# Fitting a minibinder to a type III secretion chaperone

The starting design was a helical, 68-residue minibinder modelled against a type III secretion system chaperone from Alphaproteobacteria.

Target: MPVVNVRRTVPRLTPDRRLKSETSMSYPSPAHALAAIALELGANGLAFDENGIARIGINDDIVVALARGIREDCLDMVAEVPVQLEELTHEMAVNLLLANFRSGGPGLPTFSVNPTDGKVLISNSLQVNRLQLEDLMEAFKSFTGVLYHYHGQGLHDLREHSKPDSGPTVN

Starting binder: MKLPTREEVKEKARKLGFPDPENGKNSSAIAAAKVFGVTTKEELAEKLKKASLEELKELLKMGFEPYQ

Co-folded model of the target and the binder:
Amino acid sequence: MPVVNVRRTVPRLTPDRRLKSETSMSYPSPAHALAAIALELGANGLAFDENGIARIGINDDIVVALARGIREDCLDMVAEVPVQLEELTHEMAVNLLLANFRSGGPGLPTFSVNPTDGKVLISNSLQVNRLQLEDLMEAFKSFTGVLYHYHGQGLHDLREHSKPDSGPTVN
Amino acid sequence: MKLPTREEVKEKARKLGFPDPENGKNSSAIAAAKVFGVTTKEELAEKLKKASLEELKELLKMGFEPYQ
Repeated sequence: MPVVNVRRTVPRLTPDRRLKSETSMSYPSPAHALAAIALELGANGLAFDENGIARIGINDDIVVALARGIREDCLDMVAEVPVQLEELTHEMAVNLLLANFRSGGPGLPTFSVNPTDGKVLISNSLQVNRLQLEDLMEAFKSFTGVLYHYHGQGLHDLREHSKPDSGPTVN
Repeated sequence: MKLPTREEVKEKARKLGFPDPENGKNSSAIAAAKVFGVTTKEELAEKLKKASLEELKELLKMGFEPYQ
């Protein structure tokens, strides 16, 4: 599966273009949203493959998968945390499951385990037919910010200082 | 602490463009809370702490949504 690497992208802040895009646009399909992300990141060649997956390499070893969601009109963001299923202690597993509890706070990534390879995953799903470009890019940047955290201090905290409310999600 | 109603959660998810939590991608914690019949994070924590590690791993796998 090809991975399209991006430069560290700073969102363009051209007021006239941003304002025009934000006032009237939502995305009729995940492919349209993917194209908007590609344009914003300068990621030539970012497109869904035959399985509905596009991959972005961010910095050195961090890869974000953007996928057609199982449900229509959803774009899913998925990434691996460098933790294997076999590494989970009872305390870590409790903390991951509690971090997934979101009775009143939408928008945070959730943790799961890929049963095929035992990798711990962070994922988020966006219903793109209700988003404008600003919201789409904010969700992408928020997801990557959480992912950066879990490739650094968050992984350390998960292993050493796991807490039910402050683990993989920020309230 | 009061939990929001299901309608309030649906409205926040819809406004922010996330899937409907009841009909979309469910987190493994929400599924576990339904299985254990609990509604607060504190009650869920109590039940999860009593579950075996293998049960907790299965709950995490239930939350997996393939990106294939």

The binder's third and fourth helices laid leucines along a target helix bearing His90, Leu97, Leu98 and Phe101. Its second helix met target Asn100, while its tail reached across the target's strands. All structures and binding outcomes here were computed, and none was measured.

Each candidate was made from the best design so far, the incumbent, and compared with it. Mutations always refer to the binder.

## The target helix and its flanks

Tyrosine in place of Ala13, with valine in place of Lys41, left predicted binding about as it was. Position 13 stayed off the interface, while position 41 kept target Phe101 and traded Leu98 for Arg102. Neither mutation was retained.

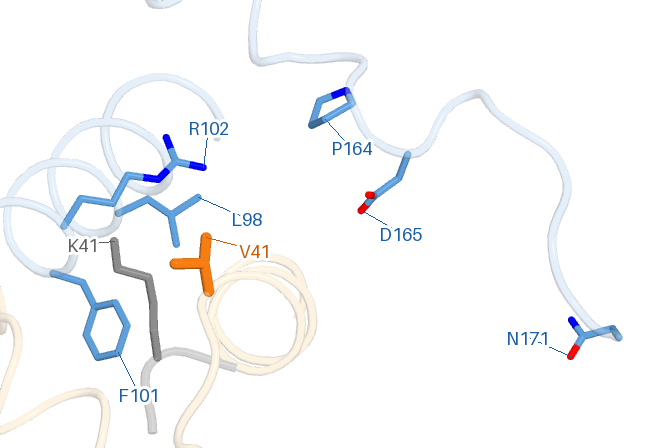
Valine (orange) in place of Lys41 (gray), with target residues including Leu98, Phe101 and Arg102 in blue. These views use one predicted model apiece and draw its polar contacts as dashes; the discussion ignores those that don't recur across predictions.

With asparagine in place of Ser27 and arginine in place of Lys57, the complex was predicted to be tighter, and this became the incumbent. Where serine had only grazed target Asn100, asparagine packed against it and hydrogen-bonded to its backbone. Arg57 kept target Leu85 and added a bond to the Glu86 backbone. Either longer side chain could have helped, although the pose also shifted.

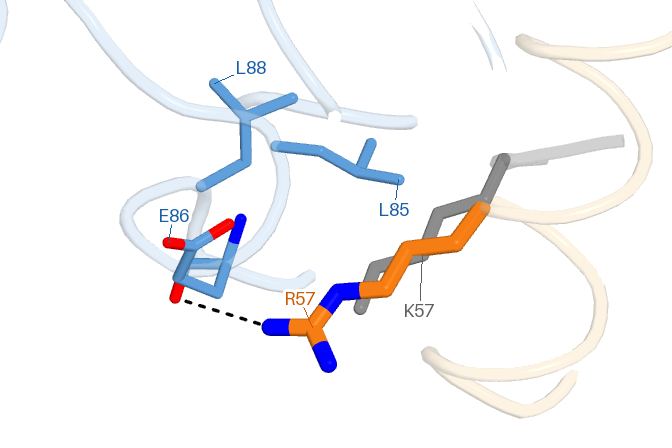
Arginine in place of Lys57, beside target Leu85, Glu86 and Leu88.

Honestly, histidine in place of both Leu53 and Tyr67 looked like a step backward in the predictions. His53 added a hydrogen bond to the target's Leu88 backbone, and His67 bonded to target Asp76 but let go of Val78. The new polar contacts may not have repaid the loss of hydrophobic packing.

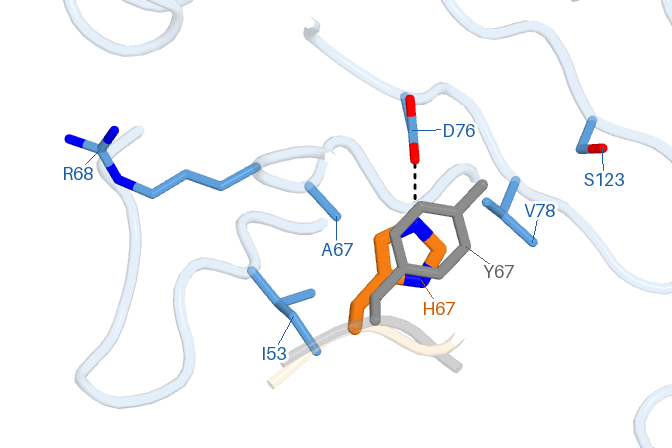
Histidine in place of Tyr67, near target Ile53, Ala67, Asp76 and Val78.

Introducing glutamate in place of both Arg6 and Ala29, plus alanine in place of Pro21, lowered predicted affinity. Of these positions, only 29 touched the target, keeping Phe101 but losing Asn100. The binder's third helix also lost packing on target Val94 and Leu98, suggesting that a larger, charged residue fitted poorly here.

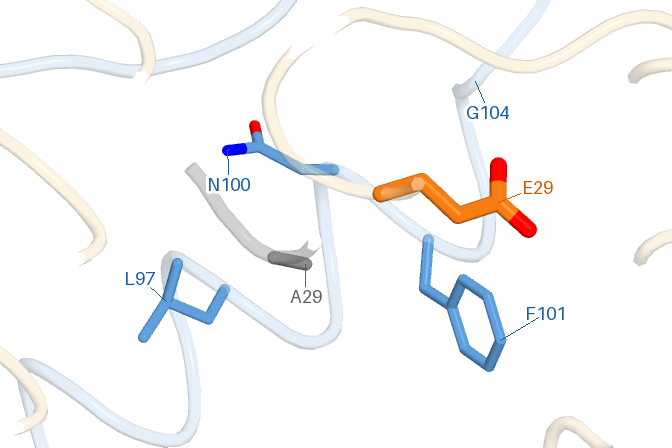
Glutamate in place of Ala29, near target Leu97, Asn100 and Phe101.

## The binder's loops and tail

Phenylalanine in place of Leu3 and arginine in place of Glu65 left modelled binding essentially unchanged, so the incumbent stayed. Neither position had held a steady contact, and Arg65 merely brushed target Ile70 and Asp76.

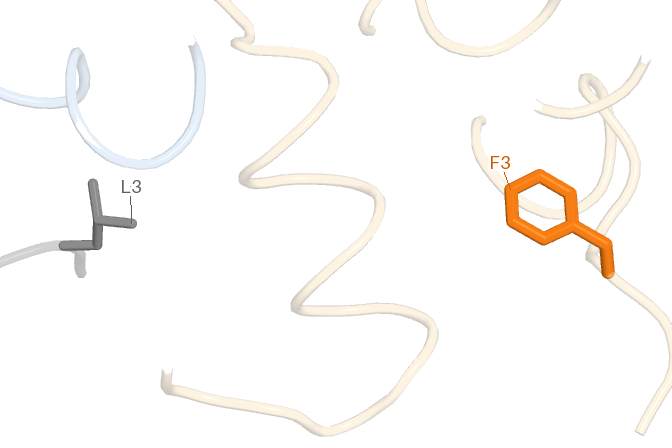
Phenylalanine in place of Leu3, with the old binder overlaid on the new pose and no target residue close enough to draw.

The complex bearing glutamine in place of both Lys25 and Phe64, and tyrosine in place of Thr39, was predicted to be looser. Position 25 left the like-charged target Arg71 for Thr110, Asn124 and Ser125, while position 39 remained marginal. Gln64 kept target Pro115 and added Val113. Losing the aromatic ring may have hurt, but the contacts alone did not explain it.

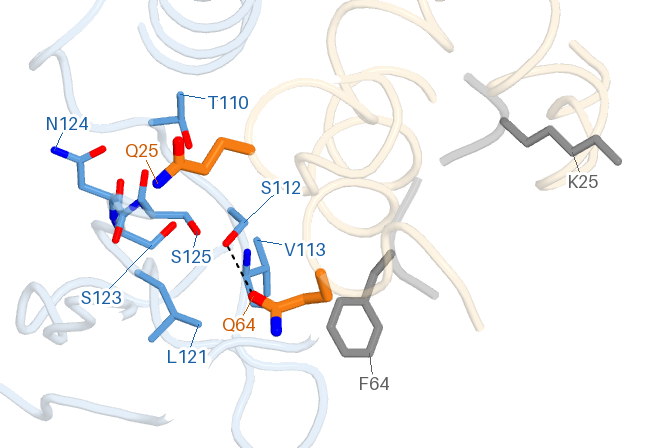
Glutamine in place of Lys25 and Phe64, with the old binder overlaid on the new pose, near target Thr110, Val113 and Ser125.

## Around target Asn100 and the periphery

Methionine in place of Ala29, with aspartate in place of Ala51, looked like a setback in the model. Both kept their target partners, Asn100 and Phe101 for position 29 and His90 for position 51. The pose shifted, possibly to accommodate methionine, but the cause remained unclear.

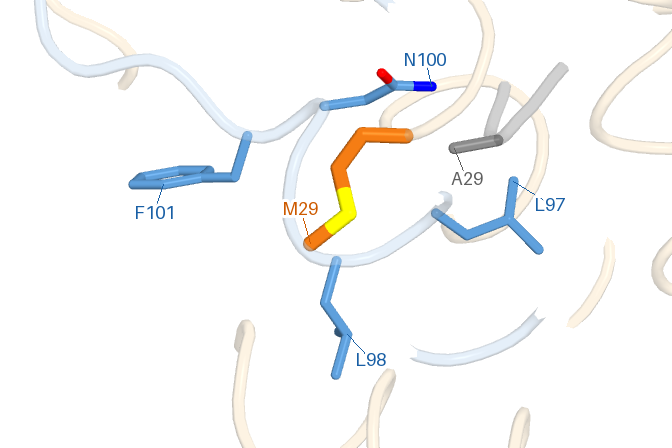
Methionine in place of Ala29, near target Leu97, Leu98, Asn100 and Phe101.

Putting methionine in place of Gly17, threonine in place of Ser28 and asparagine in place of Leu53 reduced computed affinity. Position 17 made no steady contact, and Asn53 still lay against target His90. Thr28 lost serine's hydrogen bond to target Asn100, perhaps because branching misaligned the hydroxyl.

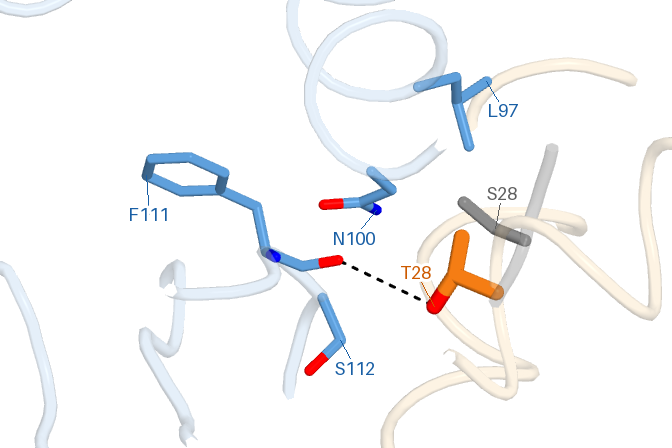
Threonine in place of Ser28, near target Leu97, Asn100 and Phe111.

Isoleucine in place of Ala13, glutamine in place of Leu16 and asparagine in place of Gln68 made little difference to predicted binding and were dropped. None of these positions had engaged the target steadily, and Asn68 only skimmed target Asn51.

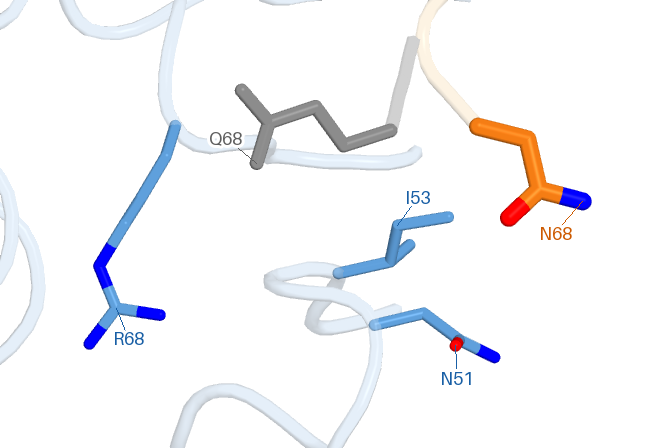
Asparagine in place of Gln68, near target Asn51, Ile53 and Arg68.

With tyrosine in place of Pro21 and asparagine in place of Ser28, the modelled complex was tighter, and both were carried forward. Tyr21 made no steady contact. Asn28 preserved the bond to target Asn100, added one to the Phe111 backbone and packed against Leu97. An amide can donate and accept hydrogen bonds through separate atoms, making this bridge a plausible explanation, though it was never tested alone.

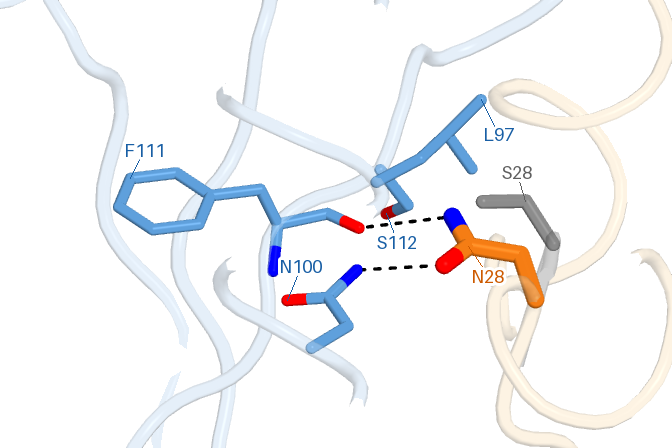
Asparagine in place of Ser28, near target Leu97, Asn100 and Phe111.

Frankly, isoleucine in place of Arg6 with phenylalanine in place of Leu59 looked like a predicted loss. Position 6 gave up a faint contact with target Ile70, and Phe59 met target Leu97 just as leucine had. Such small changes offered no clear explanation.

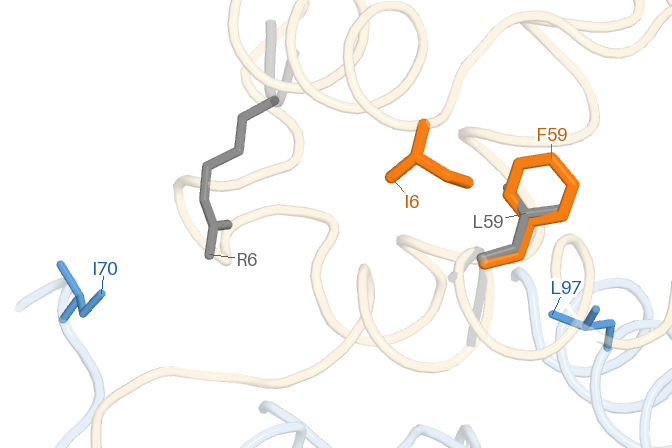
Phenylalanine in place of Leu59 and isoleucine in place of Arg6, with target Ile70 and Leu97.

Introducing glycine in place of Asn27, leucine in place of Ala29 and methionine in place of Lys61 lowered expected affinity. Gly27 lost the bond to target Asn100, Leu29 traded target Phe101 for Leu97, and Met61 kept lysine's partners. Binder Asn28 also lost its bridge, so disruption of this polar cluster was a likely cost.

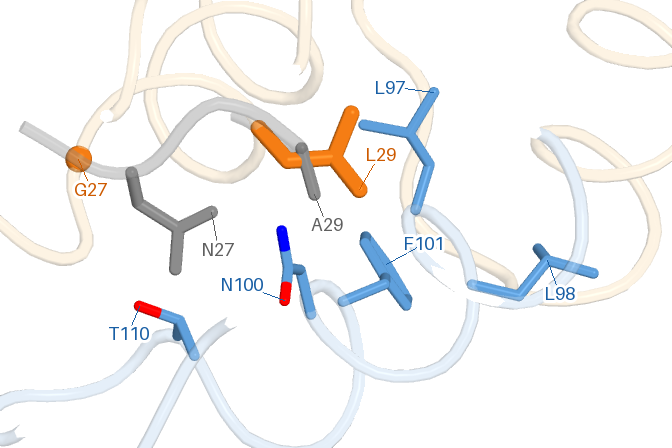
Leucine in place of Ala29 and glycine in place of Asn27, near target Leu97, Asn100 and Phe101.

## The target strands and the Phe101 patch

Histidine in place of Lys25, proline in place of Glu65 and glutamate in place of Pro66 strengthened predicted binding, giving a new incumbent. His25 remained marginal. Pro65 settled against target Val78 and Ser123, while Glu66 took over the contact with target Ile70. Proline's compact ring may have suited the strand surface and steadied the tail.

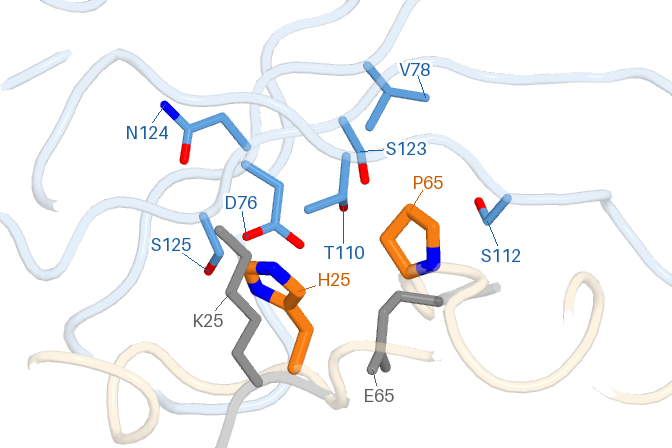
Proline in place of Glu65 and histidine in place of Lys25, near target Val78, Thr110, Ser123 and Ser125.

The complex with aspartate in place of Asn23, alanine in place of Arg57 and leucine in place of Lys61 was computed to be looser. Asp23 picked up target Ile70 and Leu61 kept its neighbours, but Ala57 scarcely reached target Leu85. In the incumbent, binder Leu16 and Phe18 had covered target Phe101; the shifted pose lost that packing, which may have mattered.

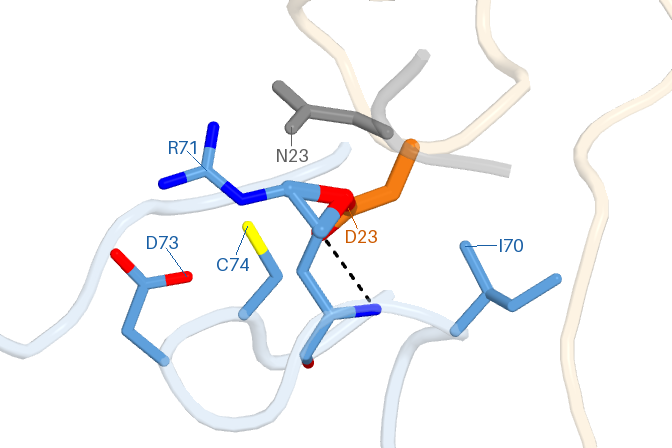
Aspartate in place of Asn23, with the old binder overlaid on the new pose, near target Ile70, Arg71 and Cys74.

Phenylalanine in place of Asn23, with methionine in place of Lys61, looked like a step backward in the model. Phe23 only grazed target Ile70, while Met61 added target Leu85. Binder Leu16 and Phe18 again came off target Phe101, perhaps outweighing that gain.

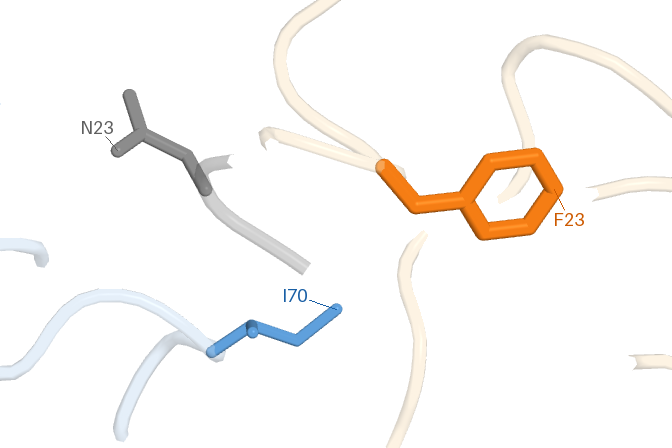
Phenylalanine in place of Asn23, with the old binder overlaid on the new pose, near target Ile70.

Introducing methionine in place of Lys49 and alanine in place of Leu59 lowered predicted affinity sharply. Met49 packed more fully against target Val94, and Ala59 still touched target Leu97, but binder Leu16 and Phe18 lost their hold. Shrinking leucine may have hollowed out packing that supported the pose, although neither mutation was isolated.

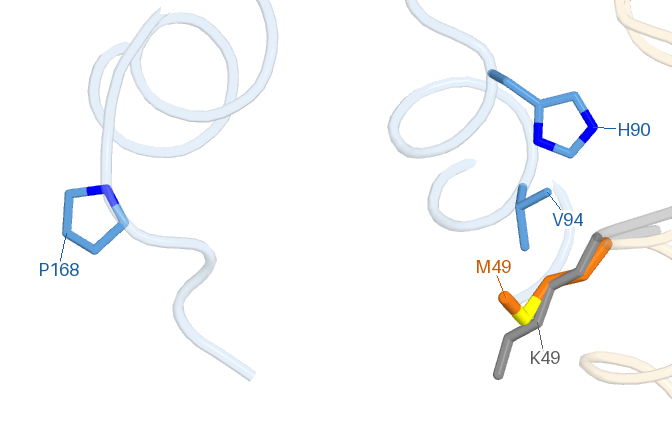
Methionine in place of Lys49, near target His90 and Val94.

Tyrosine in place of Phe18 and alanine in place of Pro65 weakened predicted binding. Both positions disengaged, 18 from target Phe101, Arg102 and Ser103, and 65 from target Val78 and Ser123. The added hydroxyl, the missing proline ring or both could have been responsible.

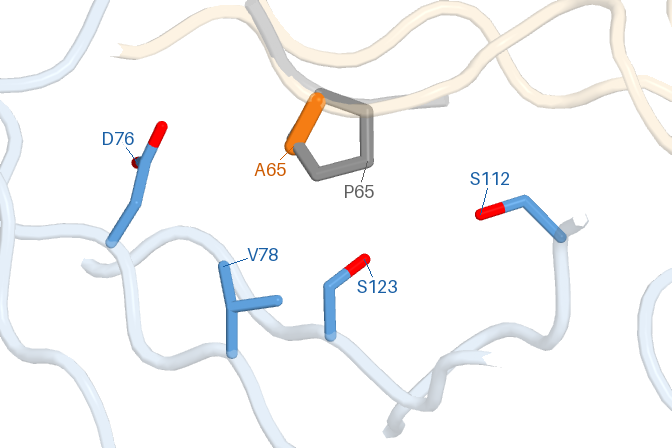
Alanine in place of Pro65, near target Val78 and Ser123.

## The interface as a whole

The best design carried Tyr21, His25, Asn27, Asn28, Arg57, Pro65 and Glu66. It was predicted to bind far better than the start, with a confidently modelled interface.

Final binder: MKLPTREEVKEKARKLGFPDYENGHNNNAIAAAKVFGVTTKEELAEKLKKASLEELRELLKMGFPEYQ

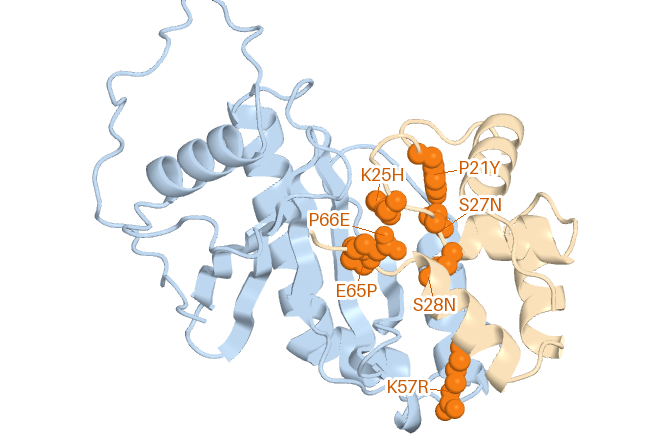
The final complex, with the target pale blue, the binder pale orange and side chains that differ from the start as orange spheres.

The predictions favored a hydrophobic core with well-placed polar anchors. Binder leucines 44, 48, 56, 59 and 60 covered the target helix around Leu97 and Leu98, while binder Leu16 and Phe18 closed over target Phe101. Asparagines at binder positions 27 and 28 supplied amides for target Asn100 and the Phe111 backbone. In the binder's tail, the rings of Phe64, Pro65 and Tyr67 lay across the target strands.

The predictions argued against enlarging binder Ala29, changing the size of Leu59, putting glycine at 27 or threonine at 28, and replacing Phe18 or the tail rings. Because every candidate combined mutations, these preferences remained inferences. Overall, the favored designs added contacts while preserving the hydrophobic packing and the hydrogen bonds around target Asn100.